# Minibinder recognition of a rosid alpha/beta hydrolase fold protein

The target was an alpha/beta hydrolase fold protein from rosids.

Target sequence: MSNCYLMGSSAGGNIAYQAGLRCAATVDEFDFDELKIKGLILHQPFFGGSQRTNLELRLENDRALPLKANDLMWEFALPEGVGRDHKFCNPMVMDEGDDECFNEIKRLRWKILLTGCYGDPLIDRRAEFVMMLRSKGVDVVEYFGEGFHGMELLEPSKDGPLFEQIGYFINQC

Starting minibinder: MREAFLVAPLDVLVPGADPDASVASVDFDDDTLTVRLFFPDGRVREYTFYRENGRKVRDERERRRR

Computed backbone of the complex, before any changes:
């Protein structure tokens, strides 16, 4: 059995999502017959947007991800002249191809695990993202715990619960 | 095509995608961003992002940690 999940954390979570959409859209191509992608595992995906969320404003001076640092990361990551409402930054901005990707994800019966920490300034963006995915019929499992953005990277001794939930998700195939 | 997908949102944080980096630190001021990657072999790679004459600049520096 060759079950596969695309997985990423923070910036890698954003990448895993975008790659997942691309993979779902090209599933009819030959190269996926040996690897059966069953879903996505997105840990604290780094999404943004031009409109602030309540938690981004409330946690403006968060020690792990202050709003100014977040803004600078996007300024230097996006191409010149591209704002934070480009679909690669803001997953709520979609084109007609994205709806086809969601239909393929449903047809393939992918599941998406979305994880994070309640103390992350980006938590509102994840709540909105989950609601959008569910509105498209995508099967989403959420796991959030106490902590801050990047906690498991900065304090590896606290990564046990995250990996336990990932294991549980994968084993429920 | 994939060029906009792979480059745009994340090149700042992990340019060149070295999977052996263990910990990152982020410093900033009004318009400058500094990202540091720490490697198991003791290397520290530092990226400094800023604007110079309106153009985006990324400087890279590497040294050994003591």
């Amino acid at each position: 059995m060759s079950n596969c999940y695309l997985m990423g954390s923070s910036a890698g979570g954003n990448i895993a999502y975008q790659a997942g959409l691309r993979c779902a859209a090209t599933v009819d191509e030959f190269d996926f017959d040996e690897l059966k992608i069953k879903g996505l595992i997105l840990h604290q995906p780094f999404f943004g947007g031009s409109q602030r969320t309540n938690l981004e404003l409330r946690l403006e001076n968060d020690r792990a991800l202050p709003l100014k640092a977040n803004d600078l990361m996007w300024e230097f990551a996006l191409p010149e002249g591209v704002g934070r409402d480009h679909k690669f930054c803001n997953p709520m901005v979609m084109d007609e191809g994205d709806d086809e990707c969601f239909n393929e994800i449903k047809r393939l019966r992918w599941k998406i695990l979305l994880t994070g920490c309640y103390g992350d300034p980006l938590i509102d963006r994840r709540a909105e993202f989950v609601m959008m995915l569910r509105s498209k019929g995508v099967d989403v499992v959420e796991y959030f715990g106490e902590g801050f953005h990047g906690m498991e990277l900065l304090e590896p001794s606290k990564d046990g619960p995250l990996f336990e939930q990932i294991g549980y998700f994968i084993n429920q195939c | 095509m994939r060029e906009a997908f792979l480059v745009a949102p994340l090149d700042v944080l992990v340019p060149g995608a070295d999977p052996d980096a263990s910990v990152a630190s982020v410093d900033f001021d009004d318009d400058t961003l500094t990202v540091r990657l720490f490697f198991p072999d003791g290397r520290v790679r530092e990226y400094t992002f800023y604007r110079e004459n309106g153009r985006k600049v990324r400087d890279e520096r590497e040294r050994r940690r003591r």

All structures and binding effects described here were computed, and none was measured.

## The first strand, its loop and position 28

The first variant combined A4Q, in the binder's first strand, with P9D, in the following loop, and it underperformed the starting design in silico. Neither original residue had held a steady target contact, yet the variant had no reliable pose. Losing proline's rigidity may have unsettled the loop, but the contacts offered no explanation. The starting design remained the parent.

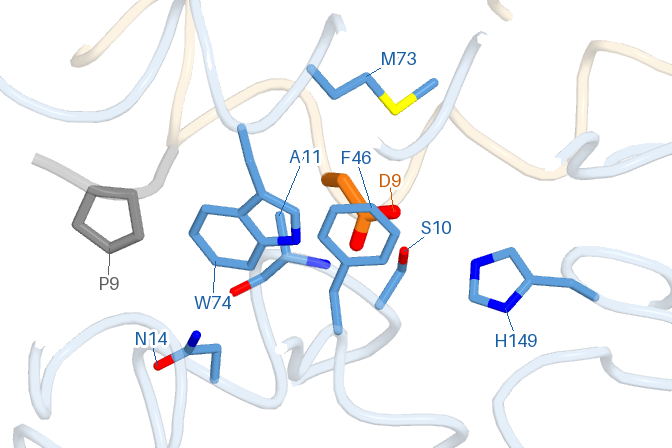
P9D overlaid on the parent's pose near target F46, M73 and W74, with the old side chain gray, the new one orange and target residues blue. The close-ups each come from a single predicted structure, whose polar contacts are dashed; some don't hold up in repeat predictions, and the text doesn't count them.

With E3R, F28Y and R36T, computed binding went up. Tyrosine kept an aromatic ring in the second strand, lying against target P66, K68, A69 and L72 as phenylalanine had. Positions 3 and 36 had no steady contact before or after. The pose shifted and binder V12 reached target F88, though no single edit could be credited. All three were carried forward.

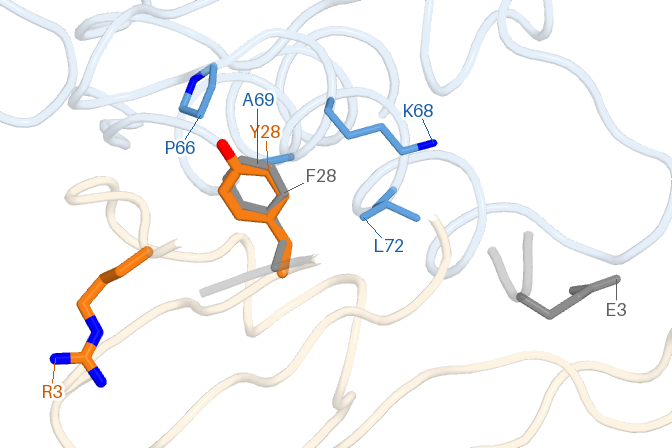
F28Y and E3R, with target P66, K68, A69 and L72.

The loop edits L6T and D11G also had a positive predicted effect, and this variant became the parent. T6 still touched target A64 and hydrogen-bonded to its backbone, but gave up leucine's packing against L65 and M73. G11 only grazed target A11 and I15, where aspartate had rested against I15. Elsewhere, binder L33 gained contact with target F76, and binder K56 with E75. Smaller loop residues may have let the rest of the binder settle.

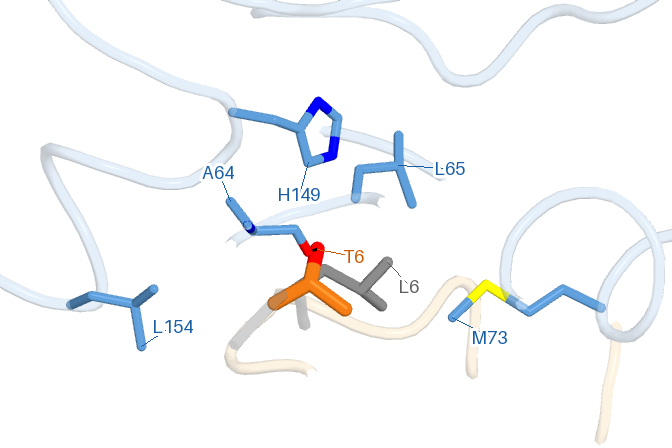
L6T beside target A64, L65 and M73.

## Position 51 and the aromatic contacts

R2L with R51E sent computed binding sharply down, leaving no dependable pose. R2 had merely brushed target K68, whereas R51, in the fourth strand, had formed salt bridges with target E75 and E80. Glutamate would face those acids with a like charge, making repulsion the likelier cause. The parent was kept.

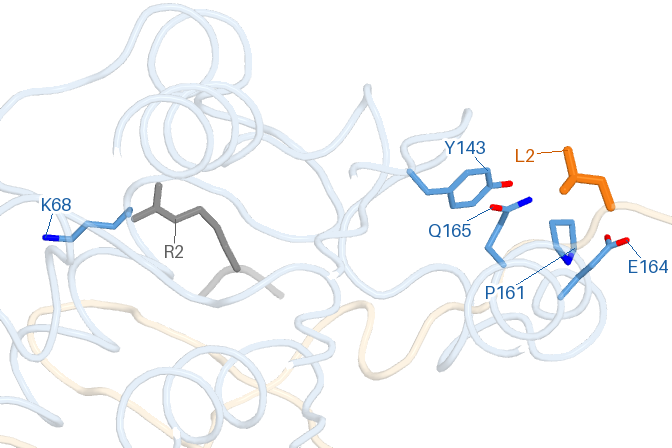
R2L overlaid on the parent's pose, with target K68, E164 and Q165.

A variant carrying A4V, Y28S and R51E was far less likely to bind, by the model, and could not be placed with confidence. A4 had rested against target P66, and serine was too small to cover the P66, K68, A69 and L72 surface as Y28 had. The repeated charge reversal at 51 obscured what either change cost.

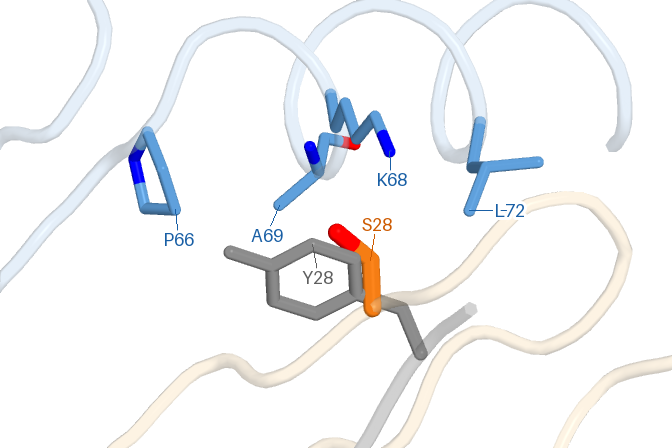
Y28S facing target P66, K68, A69 and L72.

The predicted effect of L10E with F49I was strongly negative, and the pose became uncertain. L10 had only skimmed target A11, while F49, in the fourth strand, had lain against target F76. Isoleucine is hydrophobic but lacks a flat ring to meet another ring, which may have mattered, as may the new charge in the loop.

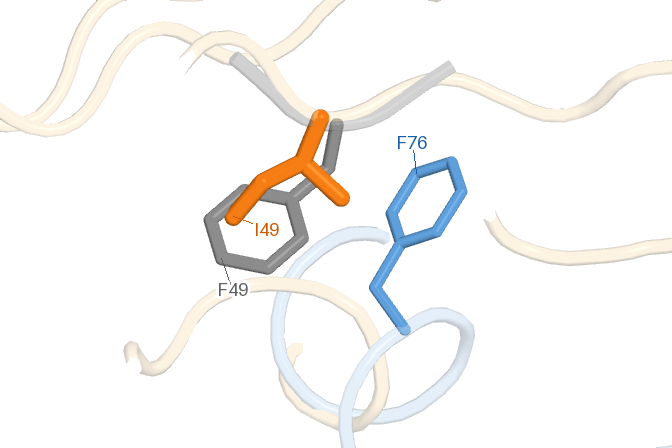
F49I overlaid on the parent's pose beside target F76.

D29A with F49Y underperformed in silico and was set aside. Y49 kept the contact with target F76, while A29 lost aspartate's light touch on K68 and L72. The pose shifted: binder D31 gained a salt bridge to target K68, but A4 left target P66, and F5 and T6 lost their hydrogen bonds to the backbone of target R63 and A64. These losses apparently outweighed the new charge pair.

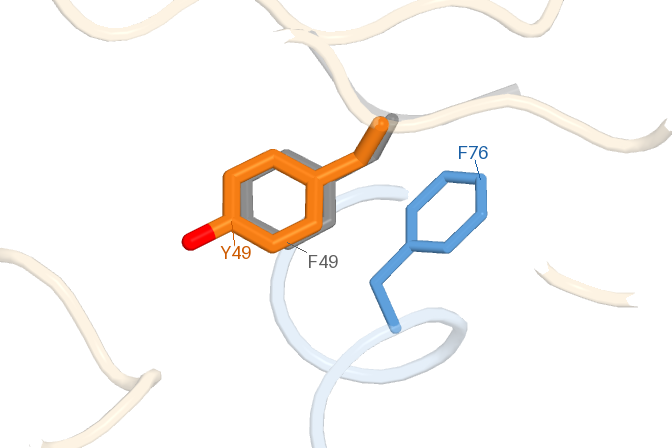
F49Y beside target F76.

## Along the target's R63 loop and L72–A77 helix

Computed binding was essentially unchanged by F5L and T32I, so the parent stayed. L5 preserved the backbone-to-backbone hydrogen bond with target R63 and added packing against it. A main-chain bond needs no particular side chain, which probably explained the tolerance. I32, like threonine, only grazed target L72.

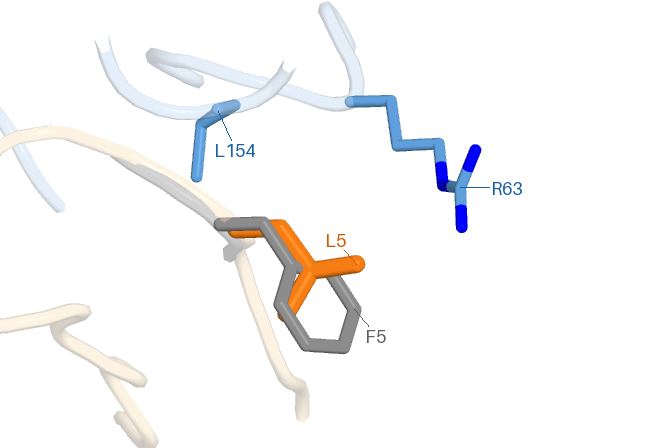
F5L with target R63 and L154.

L13I with R51E underperformed badly in silico, yielding no trustworthy pose. Loop residue L13 had nestled against target M73, F76 and A77, and isoleucine's earlier branch point might fit there less well. However, every variant containing R51E suffered a large predicted loss, so this one said little about isoleucine itself.

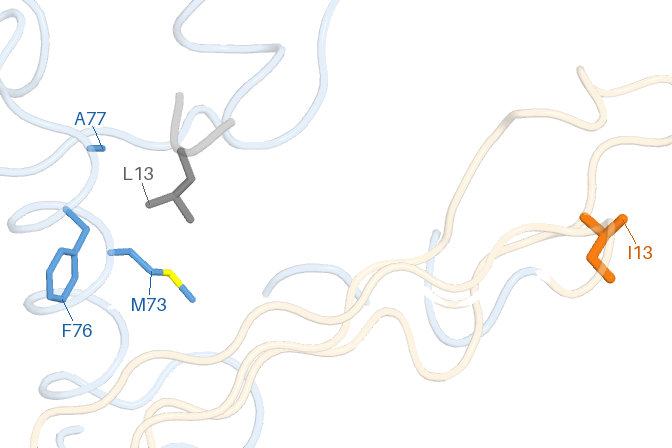
L13I overlaid on the parent's pose, with target M73, F76 and A77.

By the model, V7Y with D30M made binding much less likely, and no clear pose emerged. V7 had sat against target G150 and L153, where tyrosine may have been too bulky. Loop residue D30 had made a backbone hydrogen bond to target K68, and methionine could have disturbed the turn that presented it.

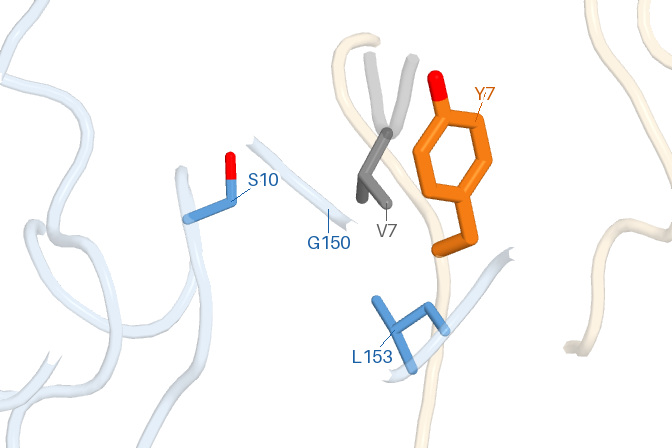
V7Y overlaid on the parent's pose near target S10, G150 and L153.

For A4E with F49V, the predicted effect was large and negative, with no settled pose. Glutamate put a charge where alanine had met the nonpolar ring of target P66. Valine removed the aromatic partner of target F76, echoing F49I, although either edit could have been responsible.

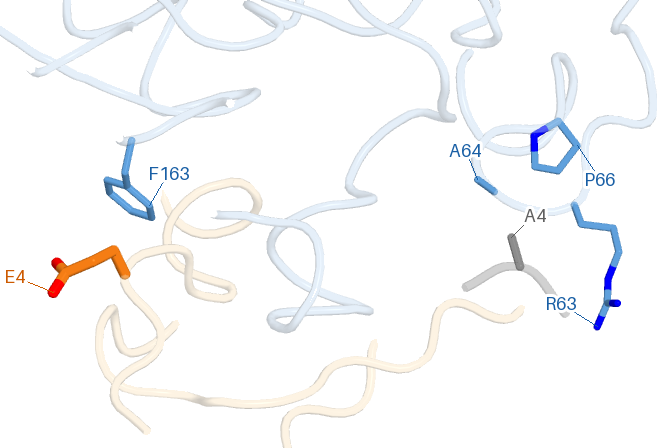
A4E overlaid on the parent's pose beside target R63, A64 and P66.

Computed binding dropped steeply with G11D and L33Q, and the binder could no longer be placed reliably. G11 had lightly touched target A11 and I15, and earlier parents had accommodated aspartate there. Suspicion therefore fell more on the third strand, where polar glutamine replaced a leucine lying against hydrophobic target L72, M73 and F76.

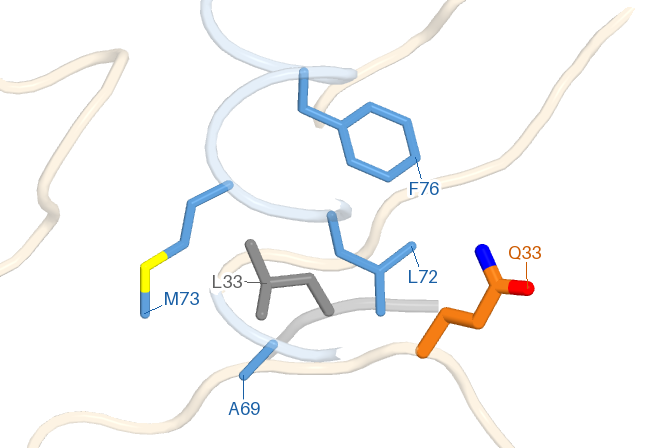
L33Q overlaid on the parent's pose, with target L72, M73 and F76.

## The loop near target F46 and W74

V7N with V12M outperformed the parent in silico and replaced it. N7 kept valine's contact with target L153 but not G150. Where V12 had touched target A77 and F88, M12 reached A11, F46, W74 and A77, suggesting that a long, flexible side chain suited this aromatic patch. The neighbors adjusted too: binder A8 gained target F46 and M73, while P9 lost A11 and F46. The two edits' contributions could not be separated.

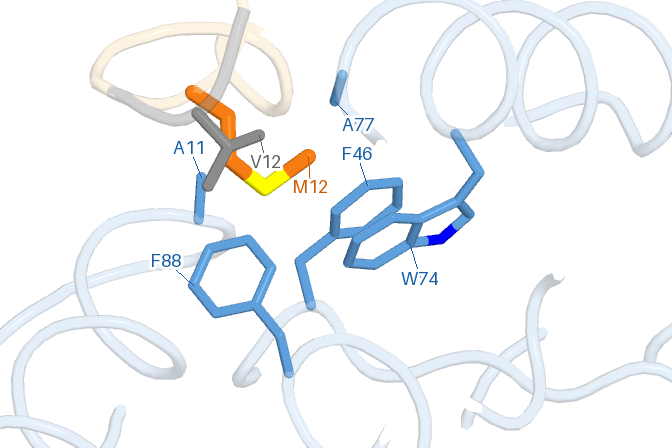
V12M among target A11, F46, W74, A77 and F88.

M12W with Y28L had a strongly negative predicted effect and no credible pose. Rigid tryptophan may have overfilled the space that methionine occupied between target A11, F46, W74 and A77. Leucine meanwhile removed the broad ring that had covered target P66, K68, A69 and L72.

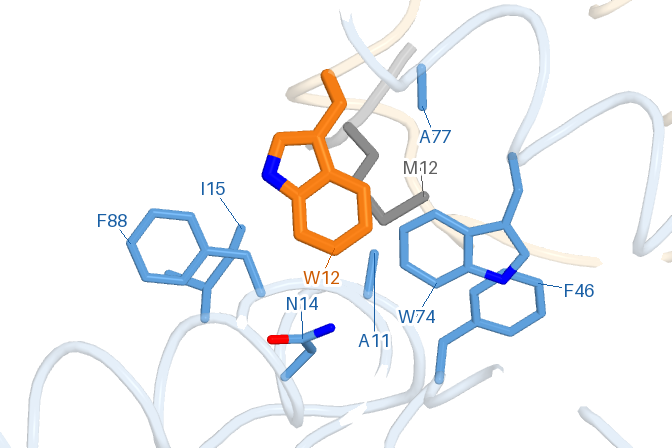
M12W among target A11, F46, W74 and A77.

A8I with D29V fell far short of the parent in silico. A8 had fitted against target F46 and M73, but I8 merely brushed S10 and H149, as though the larger side chain had been displaced. V29 lost the faint contact with target K68 and L72. As with D29A, binder D31 formed a salt bridge to target K68, this time while D30 lost its hydrogen bond to that lysine.

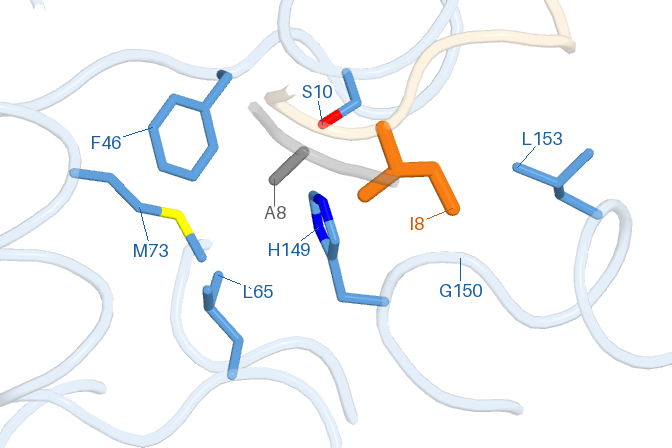
A8I near target S10, F46, M73 and H149.

## The rim and the adjoining strands

The loop edits A24N and T32S made the design more likely to bind, by the model, and both were carried forward. N24 just reached target L154, where alanine had made no steady contact, and S32 grazed target L72 as threonine had. Such small contact changes did not account for the gain.

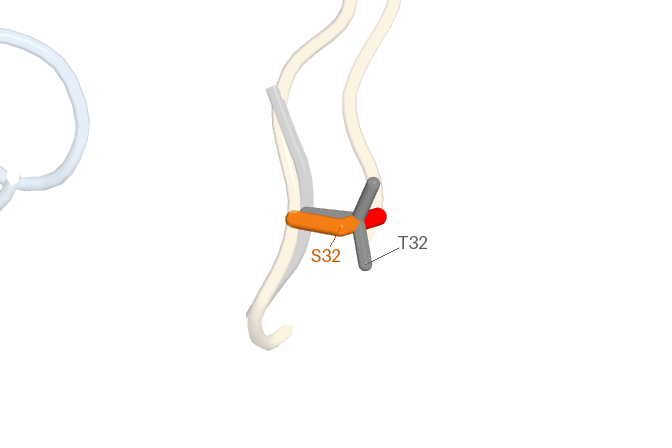
T32S, with no target residue close enough to be drawn.

Combining S32G with L33E drove computed binding far down and left the pose unresolved. S32 had been marginal at target L72, but L33 had lain against L72 and M73. Placing a carboxylate on that nonpolar surface would be costly, consistent with the L33Q variant, and glycine may also have loosened the loop.

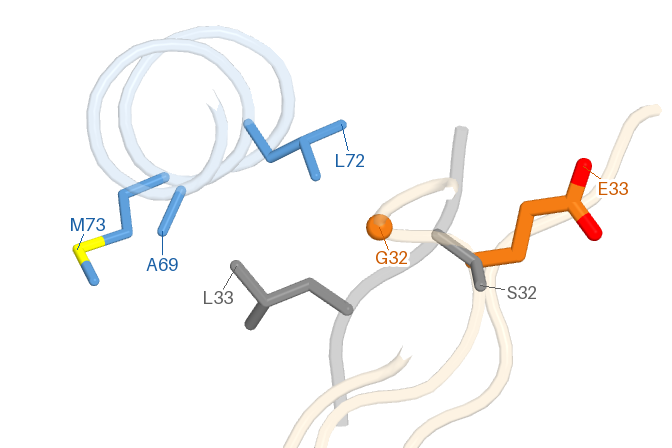
L33E and S32G overlaid on the parent's pose, with target A69, L72 and M73.

The variant with Y28F and F49R was much less likely to bind, by the model, and lacked a convincing pose. Phenylalanine at 28 had covered target P66, K68, A69 and L72 in the starting design, just as tyrosine did. The more probable cause was therefore arginine, which put a charged chain in place of the ring against target F76.

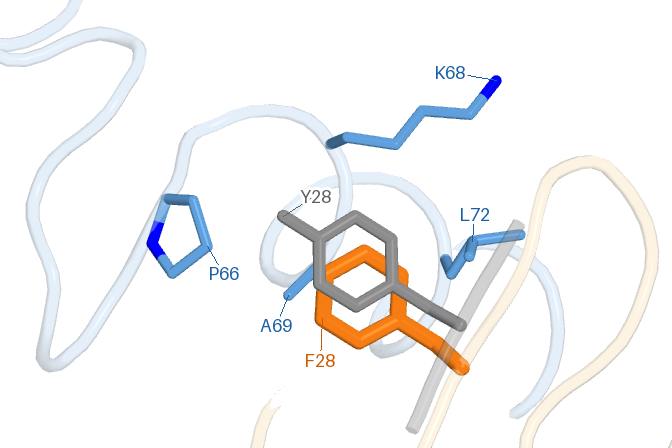
Y28F against target P66, K68, A69 and L72.

R2I with F5M lowered computed binding, so the parent was retained. I2 lost arginine's slight contact with target K68. M5 kept the backbone hydrogen bond to target R63 but lost phenylalanine's packing against it, a possible contributor to the decline.

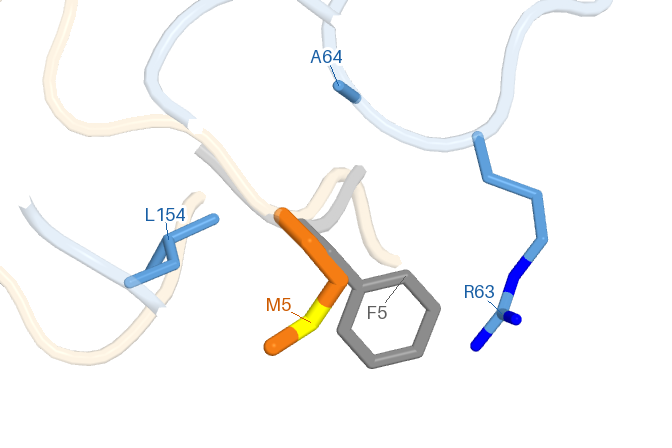
F5M with target R63, A64 and L154.

## What the target wants from a binder

The best design was the variant that introduced A24N and T32S, which also carried E3R, L6T, V7N, D11G, V12M, F28Y and R36T. It far outperformed the starting design in silico, with a confidently predicted interface.

Best design: MRRAFTNAPLGMLVPGADPDASVNSVDYDDDSLTVTLFFPDGRVREYTFYRENGRKVRDERERRRR

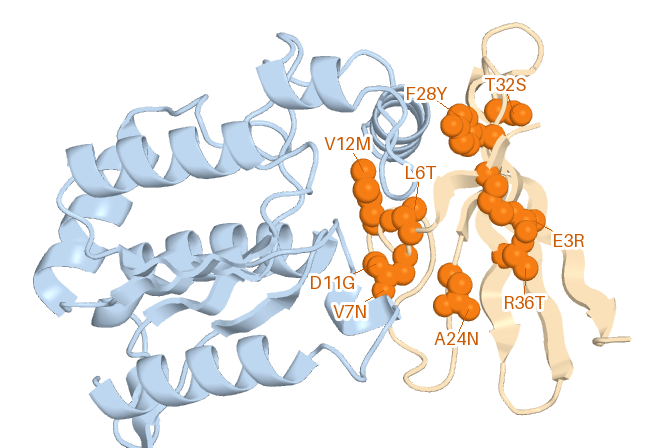
The whole final complex, with the target pale blue, the binder pale orange and side chains that differ from the start as orange spheres.

Because edits always came in groups, preferences at single positions remained inferences. The predictions favored a hydrophobic cover for the target's L72–A77 helix and nearby F46: leucine at binder positions 13 and 33, flexible methionine at 12, and compact A8 and P9. They also favored aromatic rings at 28, against target P66, K68, A69 and L72, and at 49, against F76.

Around this core, the predictions favored positive side chains at binder 51 and 56, facing target E75 and E80. Backbone hydrogen bonds from binder F5 to target R63 and from D30 to K68 completed the interface, with small A4 against target P66 and N7 against L154.

The changes to avoid, by the model, were an acid at 51, polar or charged residues at 33, loss of the ring at 28 or 49, added bulk at 4, 7 or 8, tryptophan at 12, and nonpolar replacements for the aspartates at 29 and 30.